The surface this nanobody covered was a mostly helical patch on an addiction module toxin of the RelE/StbE family, where leucines and other nonpolar side chains lay among arginines and glutamates.

Here was the target: MSYKLVFTKSYEKKLLKFLRKNRNLVEKYEKTIYILEKNPFHPSLRLHKLSGKLRDFHSVSIDMSYRIVIDFIIEDEKIIPINIGSHDEIY

And here was the starting nanobody: QLQLVESGGGLVQAGGSMRLSCAASGSILVYLMGWHRQAPGKQRELVAAIQLRTTNYDDSVKGRFTISRDNTKNTVYLQMNSLKVEDTAVYYCARSFGYDDEDIYWGQGTQVTVSS

Structure prediction before any mutation:
Amino acid sequence: MSYKLVFTKSYEKKLLKFLRKNRNLVEKYEKTIYILEKNPFHPSLRLHKLSGKLRDFHSVSIDMSYRIVIDFIIEDEKIIPINIGSHDEIY
Amino acid sequence: QLQLVESGGGLVQAGGSMRLSCAASGSILVYLMGWHRQAPGKQRELVAAIQLRTTNYDDSVKGRFTISRDNTKNTVYLQMNSLKVEDTAVYYCARSFGYDDEDIYWGQGTQVTVSS
């Protein structure tokens, strides 16, 4: 069961800003997106619900420091990235 | 090492259409992918570019050319309609991270010849 990634204009601006500051993460990001689209439950993603004001969203890991905040819409088989950054940057 | 391979060029009459393809050996998802062209005796110029959902076109080709991509095939396309003799050039596929990025990967190019 595959999920459709839907990139919004708001997220694209955040993504390009993040990758400009973190050029070394481009390959890791692309691998993360590939895995996320094929199997969002893959263990390497460390998919989990967030807390607090982000409690309706999930996180997937790019690496030890950086993550993608997603809207994980199981019923529609859809994933909408919302934000990207370190723990402090996404809250 | 990233490889970019252009195809689809050839001879076409003015007013005709042609589609160029650029197959990348790696992901193109977040990169600025561009088509450039170089006519004899002229400098290479950007024709069209795509990054994520954003496209950009040189004024000389707006409304006639369309850039697109297929991320699952790591392929970028240039659909060229209403071709003019002035469109005759070698067309090059390029990958960079942005317009100001000096690390540009180039394909070998494909010849497009538009006859009157």
């Amino acid at each position: 069961m595959s999920y459709k990634l839907v990139f919004t204009k708001s997220y694209e601006k955040k993504l390009l800003k993040f990758l400009r500051k973190n050029r070394n993460l481009v390959e890791k990001y692309e691998k993360t997106i590939y895995i996320l689209e094929k199997n969002p439950f893959h263990p390497s993603l460390r998919l989990h619900k967030l807390s607090g004001k982000l409690r309706d969203f999930h996180s997937v890991s790019i690496d030890m420091s950086y993550r993608i905040v997603i809207d994980f819409i199981i019923e529609d088989e859809k994933i909408i990235p919302i934000n990207i950054g370190s723990h402090d940057e996404i809250y | 090492q990233l490889q970019l391979v252009e195809s689809g060029g050839g001879l076409v009459q003015a007013g005709g259409s042609m589609r160029l393809s650029c197959a990348a050996s790696g992901s193109i998802l977040v990169y600025l992918m561009g088509w450039h062209r170089q006519a004899p005796g002229k400098q290479r110029e950007l024709v069209a570019a795509i990054q994520l959902r954003t496209t950009n076109y040189d004024d000389s080709v707006k409304g006639r050319f369309t850039i697109s991509r297929d991320n699952t095939k790591n392929t970028v396309y240039l659909q060229m309609n209403s071709l003019k003799v002035e469109d005759t050039a070698v067309y090059y596929c390029a990958r960079s991270f942005g317009y100001d990025d000096e690390d540009i990967y180039w394909g070998q190019g494909t010849q497009v010849t538009v006859s009157s």

Every structure and binding outcome here was predicted by computer, and none was measured. Numbering ran sequentially along each chain, with no antibody scheme.

At the start, the binder's first loop, CDR1, lay against the target around Val26 and Glu30, CDR2 covered its Glu12 and Leu16, and CDR3 reached its Arg20 and Arg23. Each variant was made from the best design so far, which I'll call the reference, and was compared with it.

Following Leu52 to Asn and Asp101 to Gln, the binder was predicted to hold the target far less tightly. Leu52, in CDR2, had nestled among the target's Phe7, Glu12, Leu15 and Leu16, while Asp101, in CDR3, had formed a salt bridge with target Arg23. The variant could not be placed reliably, and losing either the nonpolar contact or the charge pair might have been responsible.

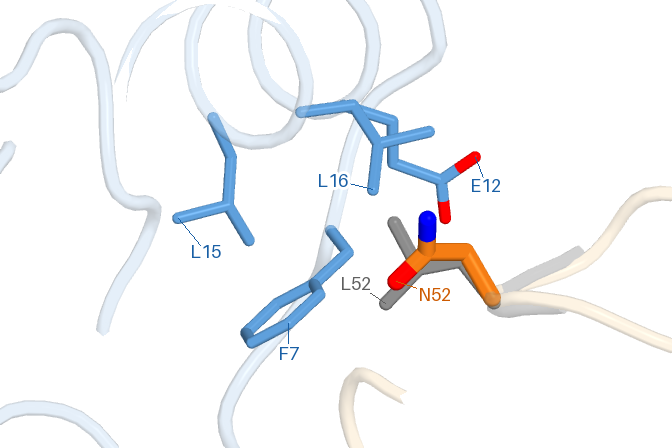
Leu52 to Asn, laid onto the reference pose by target Phe7, Glu12, Leu15 and Leu16, with the old side chain gray, the new one orange and target residues blue. Only one of the repeated predictions is pictured each time, with dashes for its possible hydrogen bonds; the description keeps to bonds found in a majority of the models.

What Phe97 to Tyr did, basically, was sharply reduce predicted binding. This CDR3 ring had rested against the target's Leu19, Arg20, Arg23 and Val26. Tyrosine added only a hydroxyl, which may have been hard to accommodate there, although the variant gave no dependable structure in which to check.

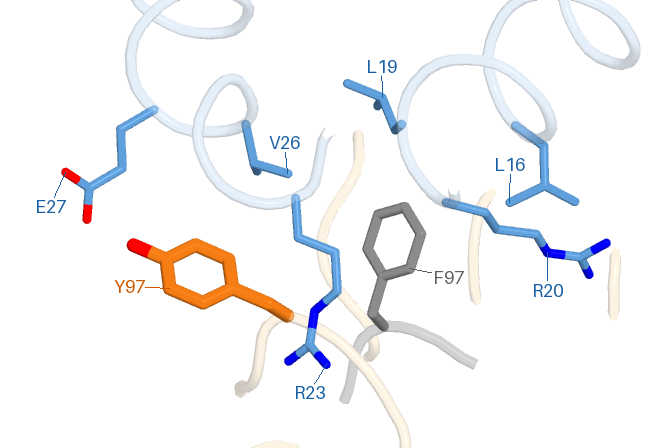
Phe97 to Tyr, among target Leu19, Arg20, Arg23 and Val26.

Computed affinity following Tyr31 to Asp and Asp100 to Gln turned out much lower. Tyr31, in CDR1, had leaned on target Val26, whereas Asp100, in CDR3, had no lasting partner. The new arrangement was uncertain, but an acid at 31 would plausibly give up that packing and repel the target's nearby Glu30. A cost at 100 could not be excluded.

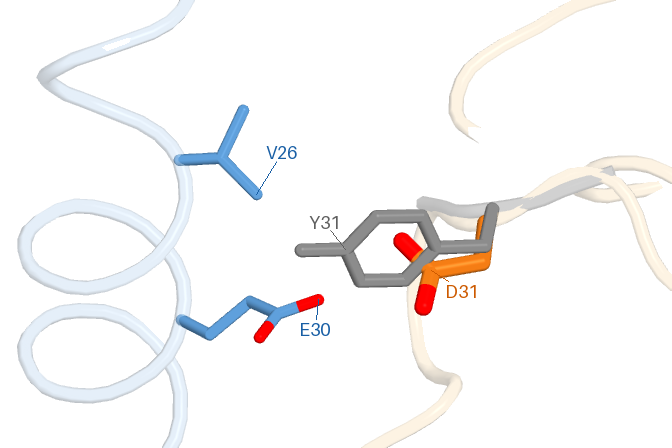
Tyr31 to Asp, overlaid on the reference pose beside target Val26 and Glu30.

After Val30 to Glu, the binder was expected to bind far more weakly. The valine, in CDR1, had fitted against the target's Leu19, Tyr29 and Glu30, and no clear binding mode emerged without it. The likely trouble was a charge pushed into a largely nonpolar spot, next to another acid.

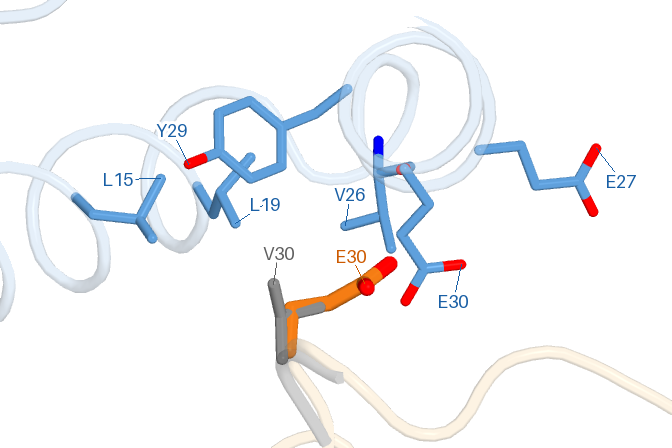
Val30 to Glu, overlaid on the reference pose near target Leu19, Tyr29 and Glu30.

What Val30 to Lys and Asp101 to Glu did together was cut modelled binding severely, leaving the binder's position in doubt. Glutamate kept the charge that had paired with target Arg23, while lysine brought a long, charged chain to where valine had met target Leu19 and Tyr29. That made lysine the likelier cause, though this pair could not prove it.

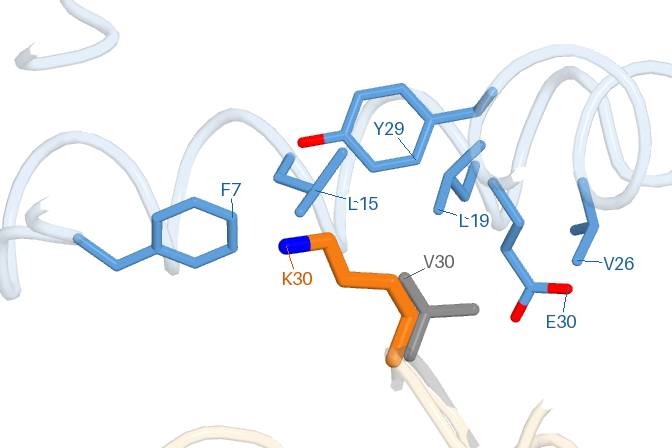
Val30 to Lys, set on the reference pose near target Leu19, Tyr29 and Glu30.

Predicted affinity following Phe97 to Met and Asp101 to Ser came out lower. Both original residues had touched target Arg23, one through its ring and the other through its charge. The new contacts could not be trusted, but flexible methionine may have replaced the ring imperfectly, and serine could not supply a salt bridge.

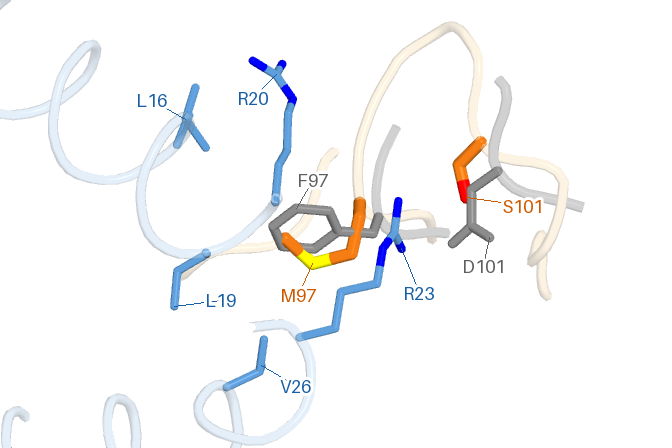
Phe97 to Met and Asp101 to Ser, with target Leu19, Arg20, Arg23 and Val26.

Following Val30 to Arg, the binder was predicted to attach far less tightly. One might have expected arginine to pair with target Glu30, but no convincing complex formed. Since either charge alone had now fared badly here, the snug fit of a small nonpolar group against target Leu19 and Tyr29 seemed to be what mattered.

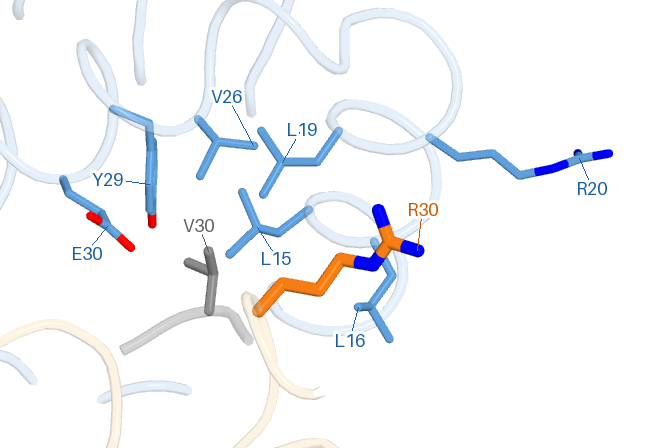
Val30 to Arg, with target Leu19, Val26, Tyr29 and Glu30.

The effect of Leu52 to Arg was, basically, a large loss of computed binding. The target's Phe7, Leu15 and Leu16 had given leucine a greasy seat. Arginine's own placement was unresolved, but sitting there would presumably have stripped water from its charge, a cost that target Glu12 apparently did not repay.

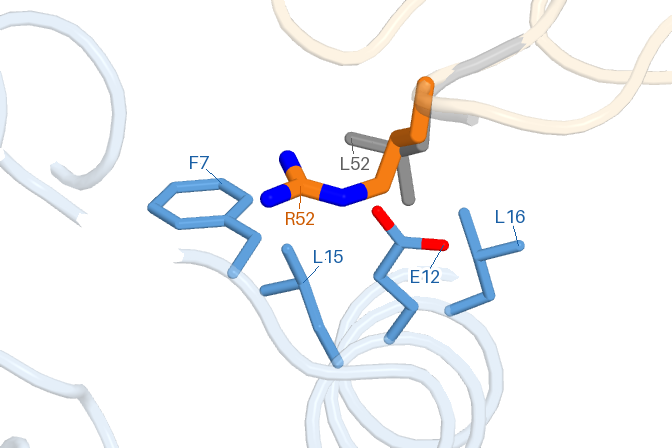
Leu52 to Arg, set on the reference pose by target Phe7, Glu12, Leu15 and Leu16.

Modelled affinity after Leu52 to Asp and Asp101 to Tyr turned out far lower, with no reliable geometry for the complex. In the old pose, aspartate would have faced the target's leucines and the like charge of its Glu12, while tyrosine would have ended the salt bridge to its Arg23. Both could have contributed.

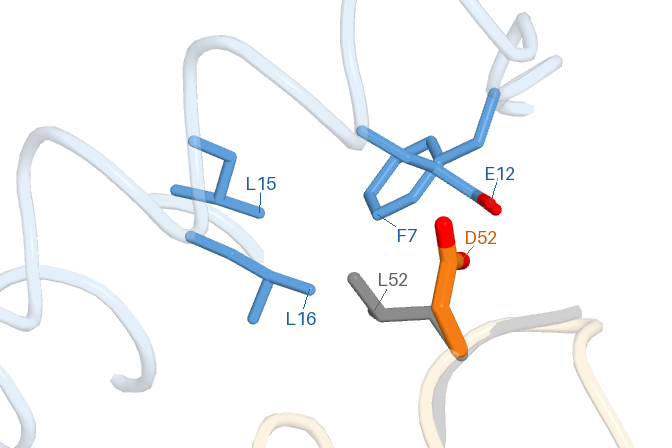
Leu52 to Asp, overlaid on the reference pose by target Phe7, Glu12, Leu15 and Leu16.

With Tyr31 to Lys and Phe97 to Trp, the binder was expected to bind less tightly. Both original rings had touched target Val26, and this variant swapped one for a charged chain and enlarged the other. Packing around that valine may have suffered, but the structure was too uncertain to say how.

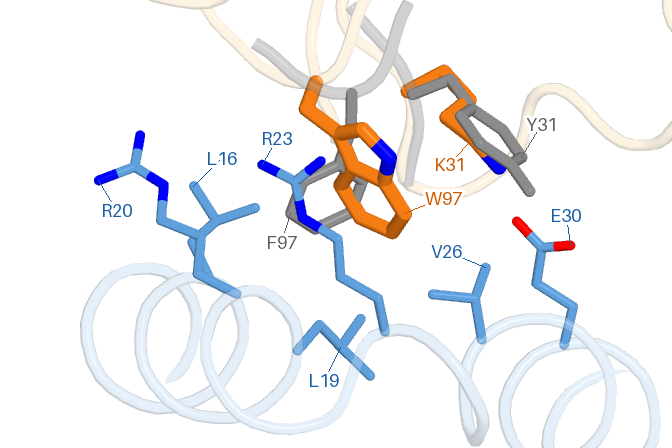
Phe97 to Trp and Tyr31 to Lys, with target Leu19, Arg23, Val26 and Glu30.

What Leu52 to Lys and Phe97 to Trp did was greatly weaken predicted binding. They altered the contacts with target Leu16 and Leu19 at once, and the binder found no well-defined position. Lysine probably posed the same problem as arginine at 52, though tryptophan's share was unknown. The starting design was still the reference.

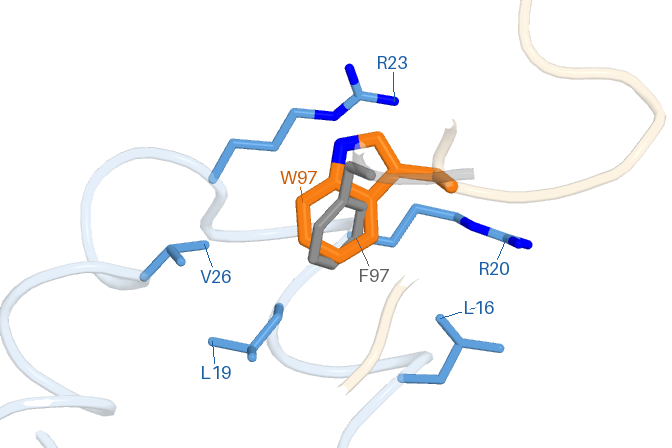
Phe97 to Trp, among target Leu16, Leu19, Arg20, Arg23 and Val26.

Computed affinity following Arg53 to Gly and Gly98 to Phe turned out higher. Arg53, in CDR2, had hydrogen-bonded to the backbone of target Phe7 and had met target Glu12 through packing and a bond from its own backbone; glycine only grazed Glu12. In CDR3, however, Gly98 had made no steady contact, and the new ring lay against the target's Arg20 and Arg23, whose long side chains offered good surfaces for an aromatic group.

Elsewhere, binder Leu29 gained contact with target Phe7 and binder Tyr31 with target Glu30, while binder Phe97 let go of Arg20. Added packing may have outweighed the lost hydrogen bonds, but neither mutation was tested alone. Both were carried into the new reference.

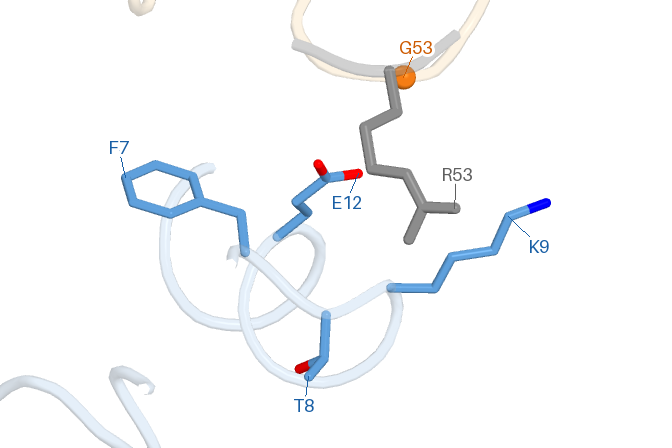
Arg53 to Gly, beside target Phe7, Thr8, Lys9 and Glu12.

Following Leu52 to His, the binder was predicted to bind less tightly than this new reference. Leucine had touched the target's Phe7, Glu12 and Leu16, and histidine kept only Phe7. The effects spread: binder Leu29, Val30 and Tyr31 lost target Phe7, Leu19 and Val26, respectively. Val30 picked up target Ile33, and hydrogen bonds appeared from Tyr31 to target Glu30 and from Thr54 to target Glu12, but these apparently did not make up for the nonpolar packing.

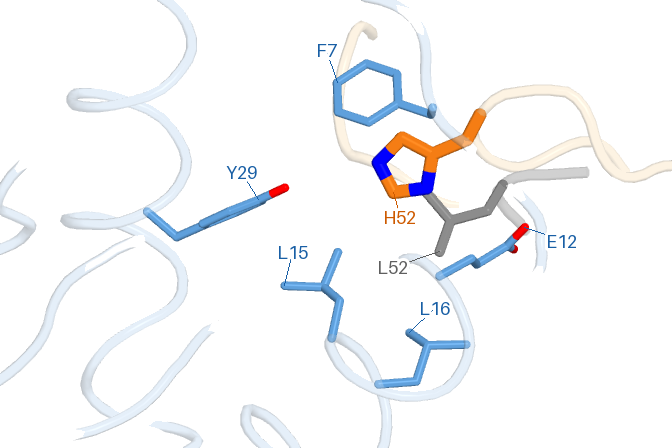
Leu52 to His, with target Phe7, Glu12, Leu15 and Leu16.

What Ser27 to Asp and Val30 to Thr did, basically, was reduce modelled binding a great deal. Ser27, in CDR1, had hydrogen-bonded to target Glu30, which aspartate might repel. Threonine kept valine's shape but brought a hydroxyl to the spot by target Leu19 and Tyr29. With no trustworthy pose, both explanations remained open.

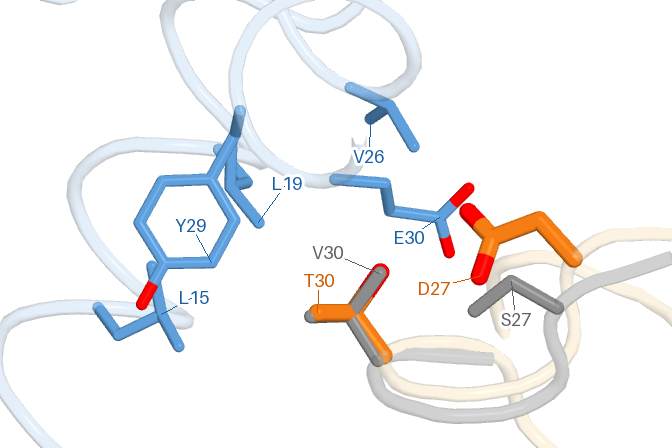
Val30 to Thr and Ser27 to Asp, set on the reference pose near target Leu19, Tyr29 and Glu30.

Predicted affinity after Leu29 to Arg and Leu52 to Asp came out much lower. Leu29, in CDR1, had covered the target's Phe7 and Ile33, and Leu52 had shared that same phenylalanine. Charging both leucines probably broke up this nonpolar cluster, though where the new side chains went was unclear. The reference stayed as it was.

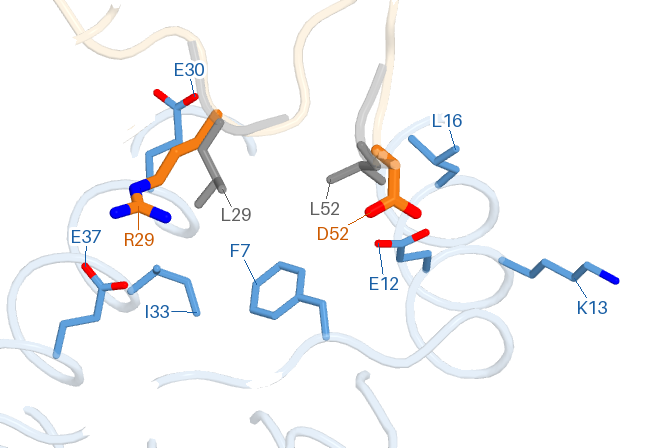
Leu29 to Arg and Leu52 to Asp, overlaid on the reference pose near target Phe7, Glu12, Leu16 and Ile33.

Following Phe97 to Lys and Glu102 to Thr, the binder was expected to bind more tightly. Phe97 had been touching the target's Leu19 and Val26; lysine kept Val26 and added a salt bridge to target Glu27. Position 102, also in CDR3, had no steady contact before or after. Binder Phe98 extended onto Val26, while Asp101 lost its bridge to target Arg23. Target Glu30 gained a hydrogen bond from Tyr31 and contact with Ser27, and lost contact with Val30.

Why was a change at 97 tolerated now? Perhaps the neighboring Phe98 supplied the aromatic packing, freeing lysine to reach an acid, although removing the charge at 102 may also have helped. Both mutations joined the reference.

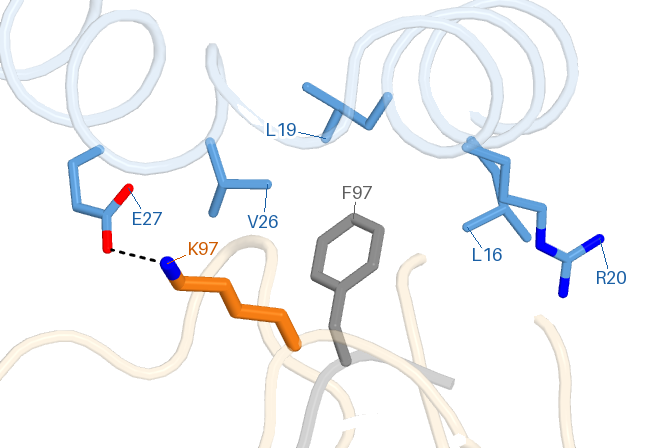
Phe97 to Lys, with target Leu19, Val26 and Glu27.

What Thr54 to Glu did was boost predicted binding. Threonine, in CDR2, had only brushed target Leu16. The longer glutamate lay against that leucine and formed a salt bridge with target Arg20, while binder Ser27 lost its packing against target Glu30. The gain probably came from a side chain whose carbon stem and charged tip each found a suitable partner, and the mutation was kept.

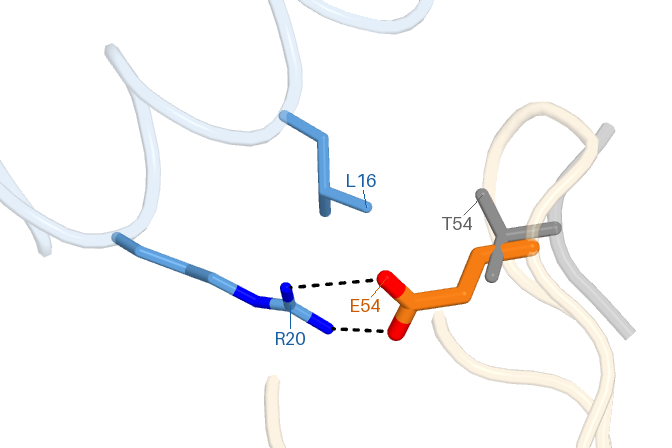
Thr54 to Glu, beside target Leu16 and Arg20.

That variant was the best overall, with predicted binding far better than at the start. It carried Arg53 to Gly, Thr54 to Glu, Phe97 to Lys, Gly98 to Phe and Glu102 to Thr.

Its sequence was: QLQLVESGGGLVQAGGSMRLSCAASGSILVYLMGWHRQAPGKQRELVAAIQLGETNYDDSVKGRFTISRDNTKNTVYLQMNSLKVEDTAVYYCARSKFYDDTDIYWGQGTQVTVSS

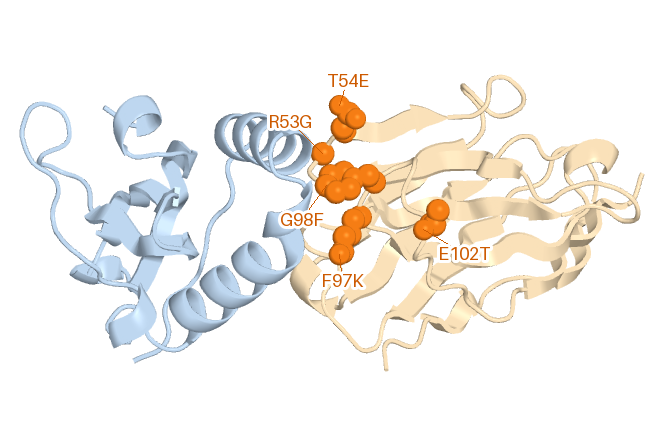
The whole final complex, with the target pale blue, the binder pale orange and side chains that differ from the start as orange spheres.

So what did this target want from a binder? The predictions favored a nonpolar center: leucine at binder position 52 against the target's Leu15 and Leu16, and a compact valine at 30 against its Leu19 and Tyr29. In the best design, binder Leu29 covered target Phe7, Gln51 touched its Leu16, and Tyr31 combined packing on its Val26 with a hydrogen bond to its Glu30. An aromatic ring at 98 spanned the target's Leu19, Arg20, Arg23 and Val26.

Around that center, the predictions favored complementary charges, with binder Glu54 facing target Arg20 and, once Phe98 was present, binder Lys97 facing target Glu27. The final model also paired binder Asp100 with target Arg23, and the binder's framework Arg69 with target Glu12, though neither pairing was tested alone. The things to avoid were charged or polar side chains at 30 and 52 and, less certainly because they came with other mutations, charges at 27, 29 and 31. Charge fared best in these predictions where it could reach a partner and leave the nonpolar center covered.